# Designing a minibinder for a Yersinia FaeA-like protein

The target is a FaeA-like family protein from Yersinia intermedia, or possibly one domain of it: MQKEAVKTARSERQVTQVYGVLSTLCAQRYGPDGEIPPQSAWPKTRDIADLCDISIYLSRQVLLTLVARCKVQVTPHSINNSLRWFIIENKGTVVQGE

The starting design is a 90-residue minibinder: MSKELKELLKEIKKIKKESSEIVLLEIMINNIKGLATVVATFYSKKGKVYMVRQNFKRELSEKDAEEIGEAVKKFGFPKIEIIKKKFKKQ

Computed backbone of the complex, before any changes:
């Protein structure tokens, strides 16, 4: 049981790393009243790839995994030739009925 | 302890109370050019993954990692791992 969780943790470390890096990049971009910035100011796929020292393809795949987990949102289309990514903030609400 | 650490510990405690199936807590400290994000990732027996995060306005040291480790041990997770990552200049 714990051995299986350790193997899962090892395979998930890239996801955890990308989440943390994106979180820091987003924290730098909030407006003075905590407003989410315009989508043109959101981090690019390459910003994550460069910081994490991974390929753009792996960066996009991990970011999409985080979108599927409802932790990250993505623009519906490219802005200046890149999809844009931002953290989803939960306003202190626990998801009921999970 | 700092406000950010207290907020992180509150979220970790909440997950522990709400999920009795957690068998591993992984704490990843990501220092990026004078800032940090701590991601706490929880792994269940059934393979579910839960994540919480906390931003810090400074980089976190080995002493900070030890403080976090000591604090989270009190919650009684079966296994805890702490990982510190450094990143390239932005």
């Amino acid at each position: 049981m714990q051995k299986e969780a350790v193997k899962t943790a090892r395979s998930e470390r890239q996801v955890t790393q990308v989440y943390g890096v994106l979180s820091t990049l987003c924290a730098q971009r909030y407006g003075p009243d905590g407003e989410i910035p315009p989508q043109s100011a959101w981090p690019k796929t390459r910003d994550i790839a460069d910081l994490c020292d991974i390929s753009i393809y792996l960066s996009r795949q991990v970011l999409l995994t985080l979108v599927a987990r409802c932790k990250v949102q993505v623009t519906p289309h490219s802005i200046n030739n890149s999809l844009r990514w931002f953290i989803i903030e939960n306003k202190g609400t626990v998801v009921q009925g999970e | 302890m700092s406000k950010e650490l207290k907020e992180l510990l509150k979220e970790i405690k909440k997950i522990k109370k709400e999920s009795s199936e957690i068998v591993l807590l992984e704490i990843m400290i990501n220092n990026i050019k004078g800032l940090a994000t701590v991601v706490a990732t929880f792994y269940s027996k059934k393979g579910k993954v839960y994540m919480v995060r906390q931003n810090f306005k400074r980089e976190l040291s080995e002493k900070d990692a030890e403080e976090i480790g000591e604090a989270v041990k009190k919650f009684g997770f079966p296994k805890i791992e702490i990982i510190k990552k450094k990143f390239k200049k932005q």

The site runs along a helical stretch of the target that includes R13, T16, Q17, Y19, G20, S23 and T24, and the binder lays its strands across it. Below, target residues are labelled as such, and all others belong to the binder. Every structure and outcome here is a computed prediction, untested by experiment.

Candidate 1. The M28D+R53T+F87M variant is expected to bind far less tightly than the starting design. On strand 3, T53 loses arginine's salt bridge to target E89 and hydrogen bond to target S23. D28 and M87 give up most of the packing around target R13, T16, Q17 and V21, and the pose shifts. No one substitution can be singled out.

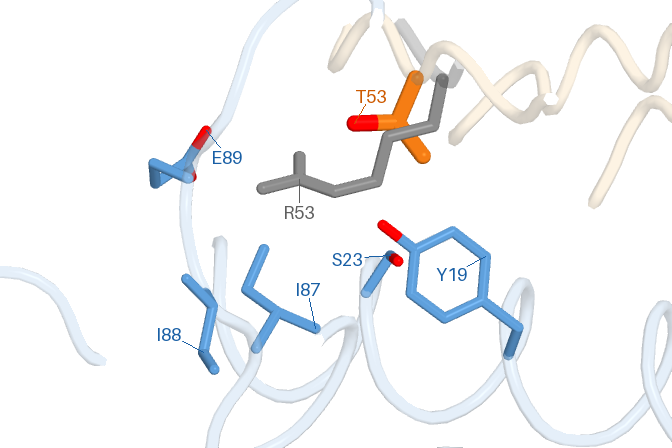
R53T beside target Y19, S23 and E89, with the old side chain gray, the new one orange and target residues blue. Dashes in these pictures mark polar contacts in a single prediction; some don't hold up in repeat predictions, and the text doesn't count them.

Candidate 2. With R53N alone, predicted binding appears diminished. Asparagine still contacts target Y19 and S23, but no longer reaches target I87 or E89. Arginine's length and charge probably supply something a short, neutral side chain cannot.

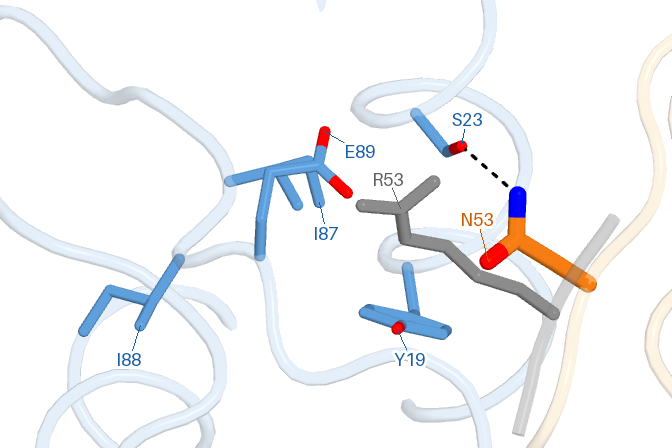
R53N with target Y19, S23, I87 and E89.

Candidate 3. Set against the starting design, E26D+M28L+E81R is predicted to fall far short. D26 keeps the salt bridge to target R13, but L28 stops packing against that arginine. On strand 4, R81 replaces another salt bridge to it with a nearby positive charge, a likely source of repulsion.

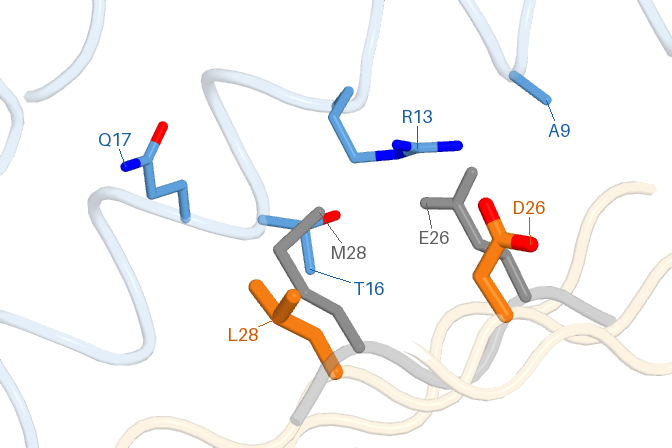
M28L and E26D with target R13, T16 and Q17.

Candidate 4. The N30S variant is expected to bind more tightly than the starting design. This strand 1 position only grazes the target before and after, near target G20. The smaller serine may let the sheet settle more comfortably, and K85 gains a hydrogen bond to target Q17, though L35 and T37 each lose a contact. N30S is carried forward.

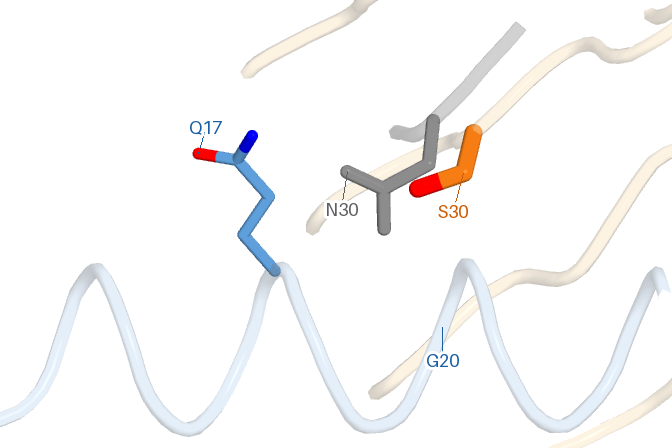
N30S with target Q17 and G20.

Candidate 5. In the presence of L24R+E26R+Q90N, modelled binding appears greatly diminished. No reliable pose emerges, so the new contacts are unknown. Previously, E26 pairs with target R13 and Q90 hydrogen-bonds to target Q28. Adding positive charge near target R13 is a plausible cause.

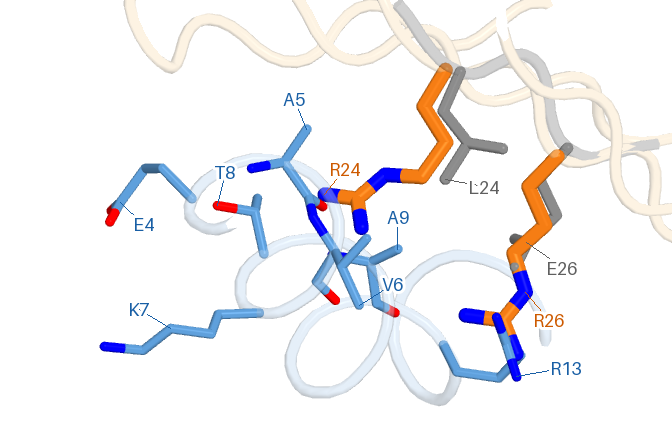
E26R and L24R laid onto the earlier design's pose, near target A5, V6, A9 and R13.

Candidate 6. E26R+A36R+Y43F is predicted to underperform the best design so far. The binder adopts a different pose, with R26 away from target R13 and bonded to the backbone of target Q28, Y30 and G31. F43 loses tyrosine's packing against target T8, A9 and E12, and R36 finds no lasting partner. The charge reversal may disfavor the original arrangement.

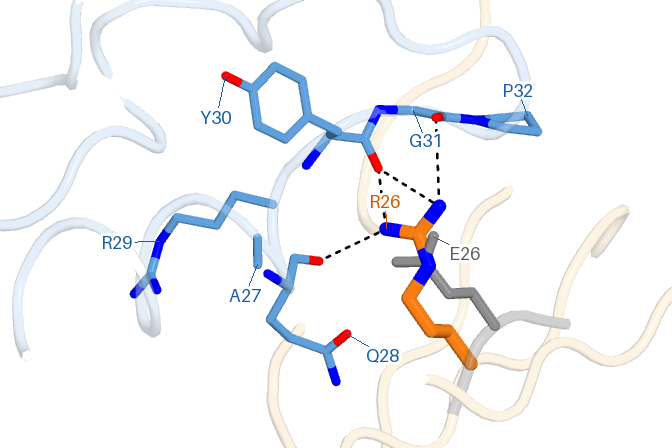
E26R near target Q28, Y30 and G31, with the old binder laid onto the new pose.

Candidate 7. The T41M+Y50P+K85R variant is expected to bind much less tightly than the best design so far. M41 and R85 trade hydrogen bonds to target T16 and Q17, respectively, for packing alone, and the pose shifts. Position 50 has no stable target contact either way, but proline lacks a backbone NH and may disturb strand 3.

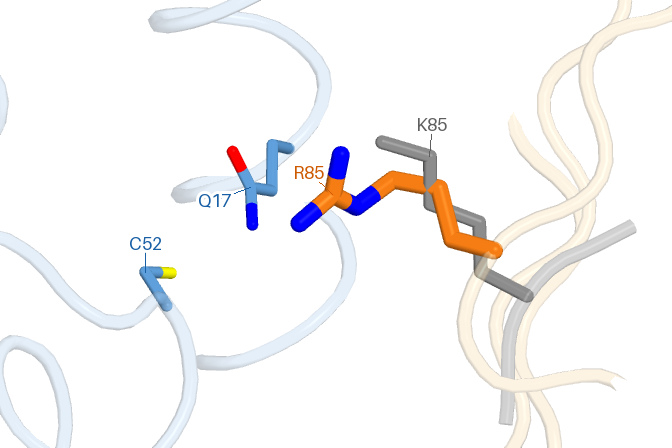
K85R with target Q17 and C52.

Candidate 8. With I32V+K48H+R53L, predicted binding drops sharply. L53 rests against target Y19 and S23 but can form neither arginine's hydrogen bond nor its salt bridge. V32 exchanges target V21 for target L51, and H48 brushes target Q96. The lost charge at 53 is a likely contributor, given candidate 2.

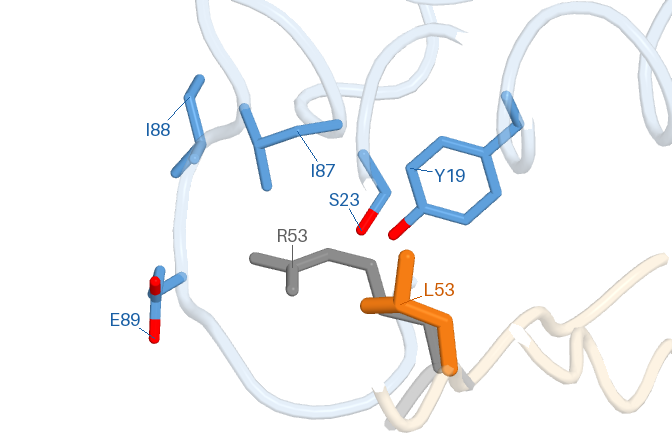
R53L with target Y19, S23, I87 and E89.

Candidate 9. K79E is predicted to roughly match the best design so far. Neither side chain at this strand 4 position holds a contact with the target, which may be why reversing the charge matters so little. It is not kept.

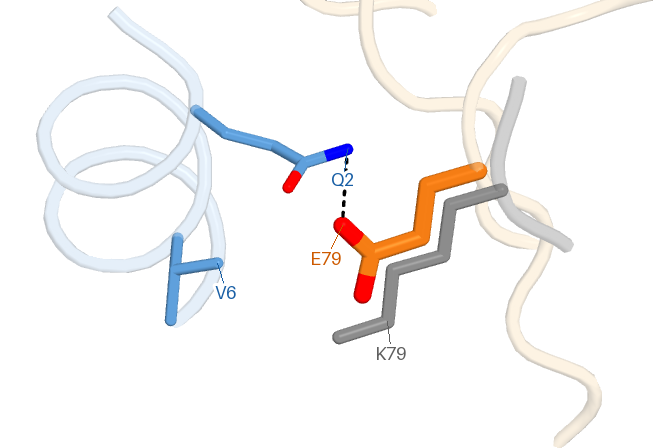
K79E with target Q2 and V6.

Candidate 10. The F87L variant is expected to bind less tightly than the best design so far. From its loop, phenylalanine lies against target Q17, V21 and L51, whereas leucine makes no lasting contact. The larger ring seems better able to reach this partly hydrophobic patch.

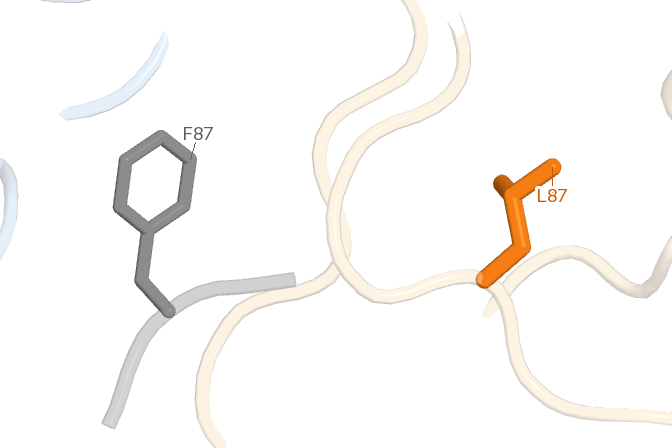
F87L with the old binder laid onto the new pose and no target residue close enough to draw.

Candidate 11. In the presence of I32F+K45R+I83V, modelled binding appears about unchanged. F32 leaves target V21 and spreads over target T24, L25, Q28 and L51, while R45 and V83 lose touch with target M1 and R13, respectively. Gains and losses may cancel, and the set is not kept.

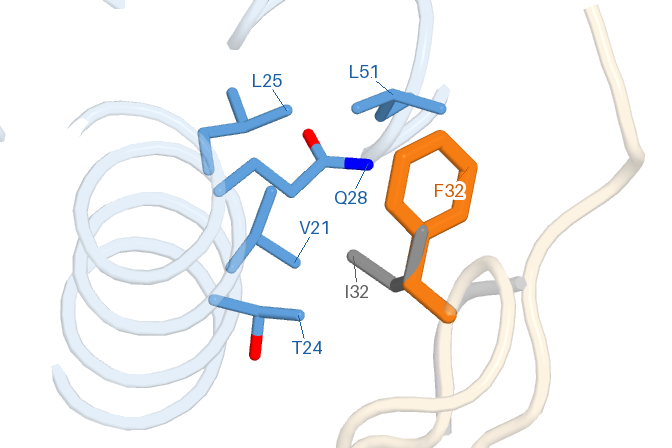
I32F with target V21, T24, L25, Q28 and L51.

Candidate 12. Against the best design so far, S30N+N55D+E81T is predicted to come out behind. It undoes the serine of candidate 4 and removes the salt bridge from position 81 to target R13. D55 still hydrogen-bonds to target S23, but puts a negative charge near target E89. Each could contribute.

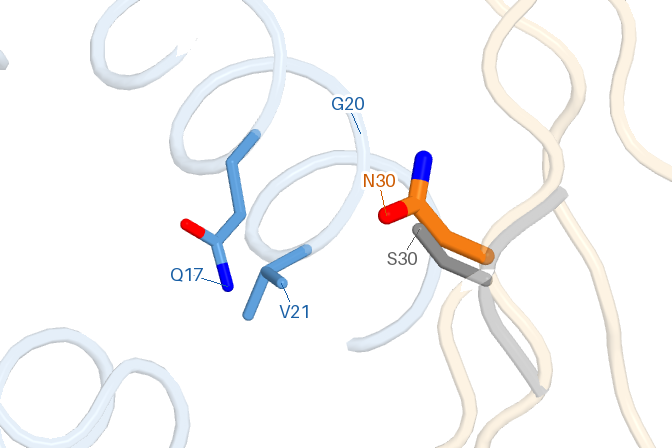
S30N with target Q17, G20 and V21.

Candidate 13. The L24A+S30Y+Y50E variant is expected to bind far more weakly than the best design so far. Y30 adds contacts with target T16, Q17 and G20, E50 forms a salt bridge with target K71, and A24 loses only a glancing contact. These changes do not explain the drop. The bulky tyrosine may prop the sheet away, since M28 and M51 both lose some packing.

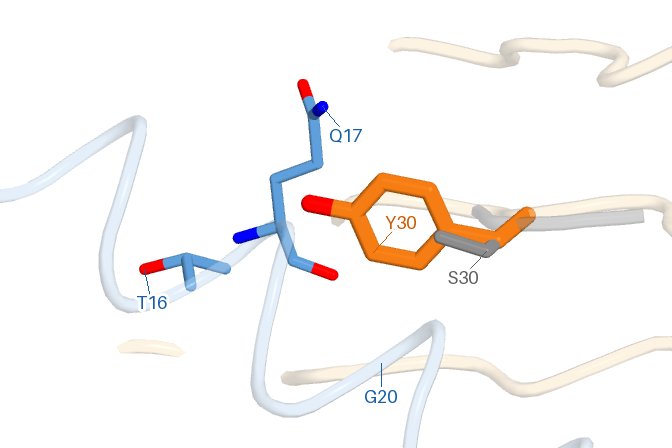
S30Y with target T16, Q17 and G20.

Candidate 14. With E26N, predicted binding appears weakened. Glutamate on strand 1 both lies against target R13 and pairs with its charge, while the shorter, neutral asparagine only skims target R13 and T16. This single substitution suggests that the acid is useful in its own right.

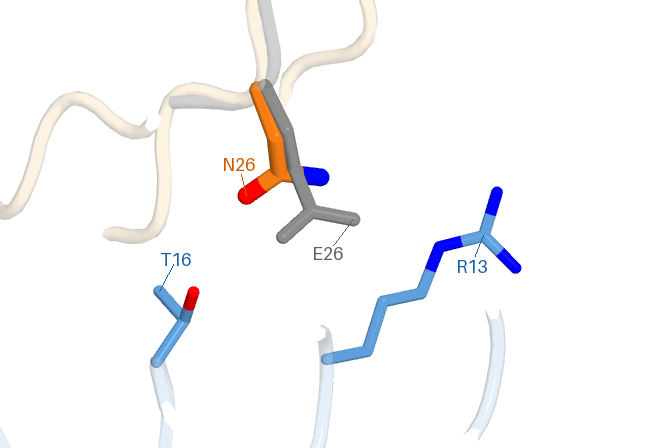
E26N with target R13 and T16.

Candidate 15. R53K is predicted to stand about level with the best design so far. Lysine keeps the packing against target Y19 and the salt bridge to target E89, though positions 53 and 55 both lose their hydrogen bonds to target S23. A long, positive side chain seems to matter more than those bonds. Arginine stays.

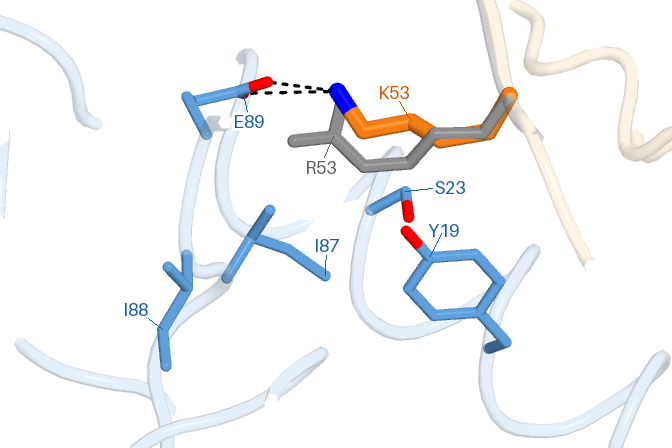
R53K with target Y19, S23, I87 and E89.

Candidate 16. The L24I+S30V+K85E variant is expected to bind more tightly than the best design so far. Faint contacts give way to packing, with I24 against target A5 and V6, and V30 against target G20 and V21. Both new residues are beta-branched and hydrophobic, which probably suits a strand facing small nonpolar groups. E85 keeps the hydrogen bond to target Q17 and adds packing there. All three are carried forward, their separate effects unknown.

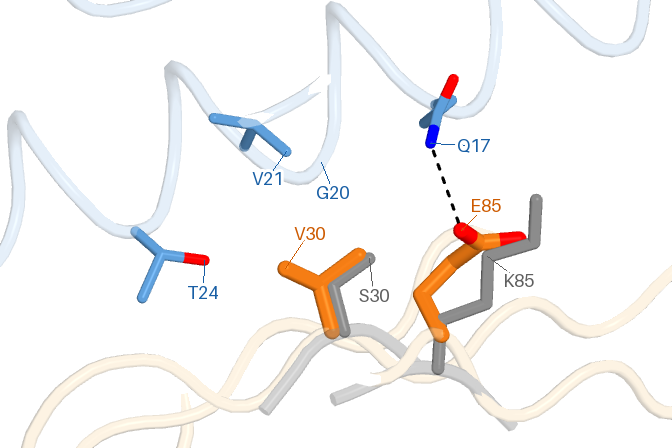
S30V and K85E with target Q17, G20, V21 and T24.

Candidate 17. In the presence of R53T, modelled binding appears greatly diminished, and the binder cannot be placed with confidence. Arginine engages target Y19, S23, I87 and E89, and threonine presumably lacks the reach and charge to replace it. Unlike in candidate 1, the loss follows from this substitution alone.

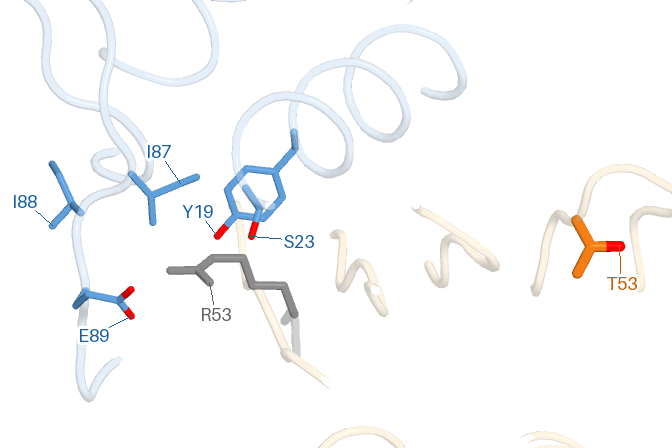
R53T laid onto the earlier design's pose, with target Y19, S23, I87 and E89.

The best design overall is candidate 16, which differs from the start by L24I+N30V+K85E. It is predicted to bind far better than the starting design, with a confidently modelled interface.

Its sequence is: MSKELKELLKEIKKIKKESSEIVILEIMIVNIKGLATVVATFYSKKGKVYMVRQNFKRELSEKDAEEIGEAVKKFGFPKIEIIKEKFKKQ

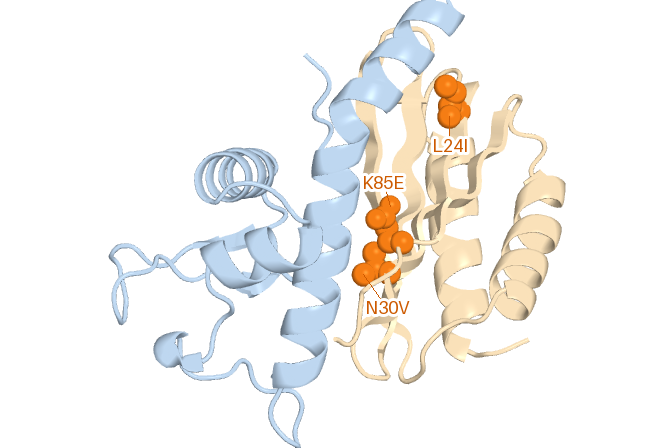
The final complex, with the target pale blue, the binder pale orange and the side chains that differ from the start as orange spheres.

The predictions favor a binder with two charged anchors. One is arginine or lysine at 53, lying across target Y19 to reach target E89. The other is a pair of acids at 26 and 81 beside target R13, with the clearest evidence for E26. Between them, M28, V39 and M51 pack around target T16, while T37, T41 and N55 supply hydrogen bonds along the helix.

They also favor a compact serine or valine at 30, opposite target G20, and phenylalanine at 87. I24 and E85 do well in combination with V30. They disfavor uncharged residues at 53 and loss of the acid at 26. On the less direct evidence of combined substitutions, they also argue against positive charge near target R13, a bulky ring at 30 and proline within strand 3.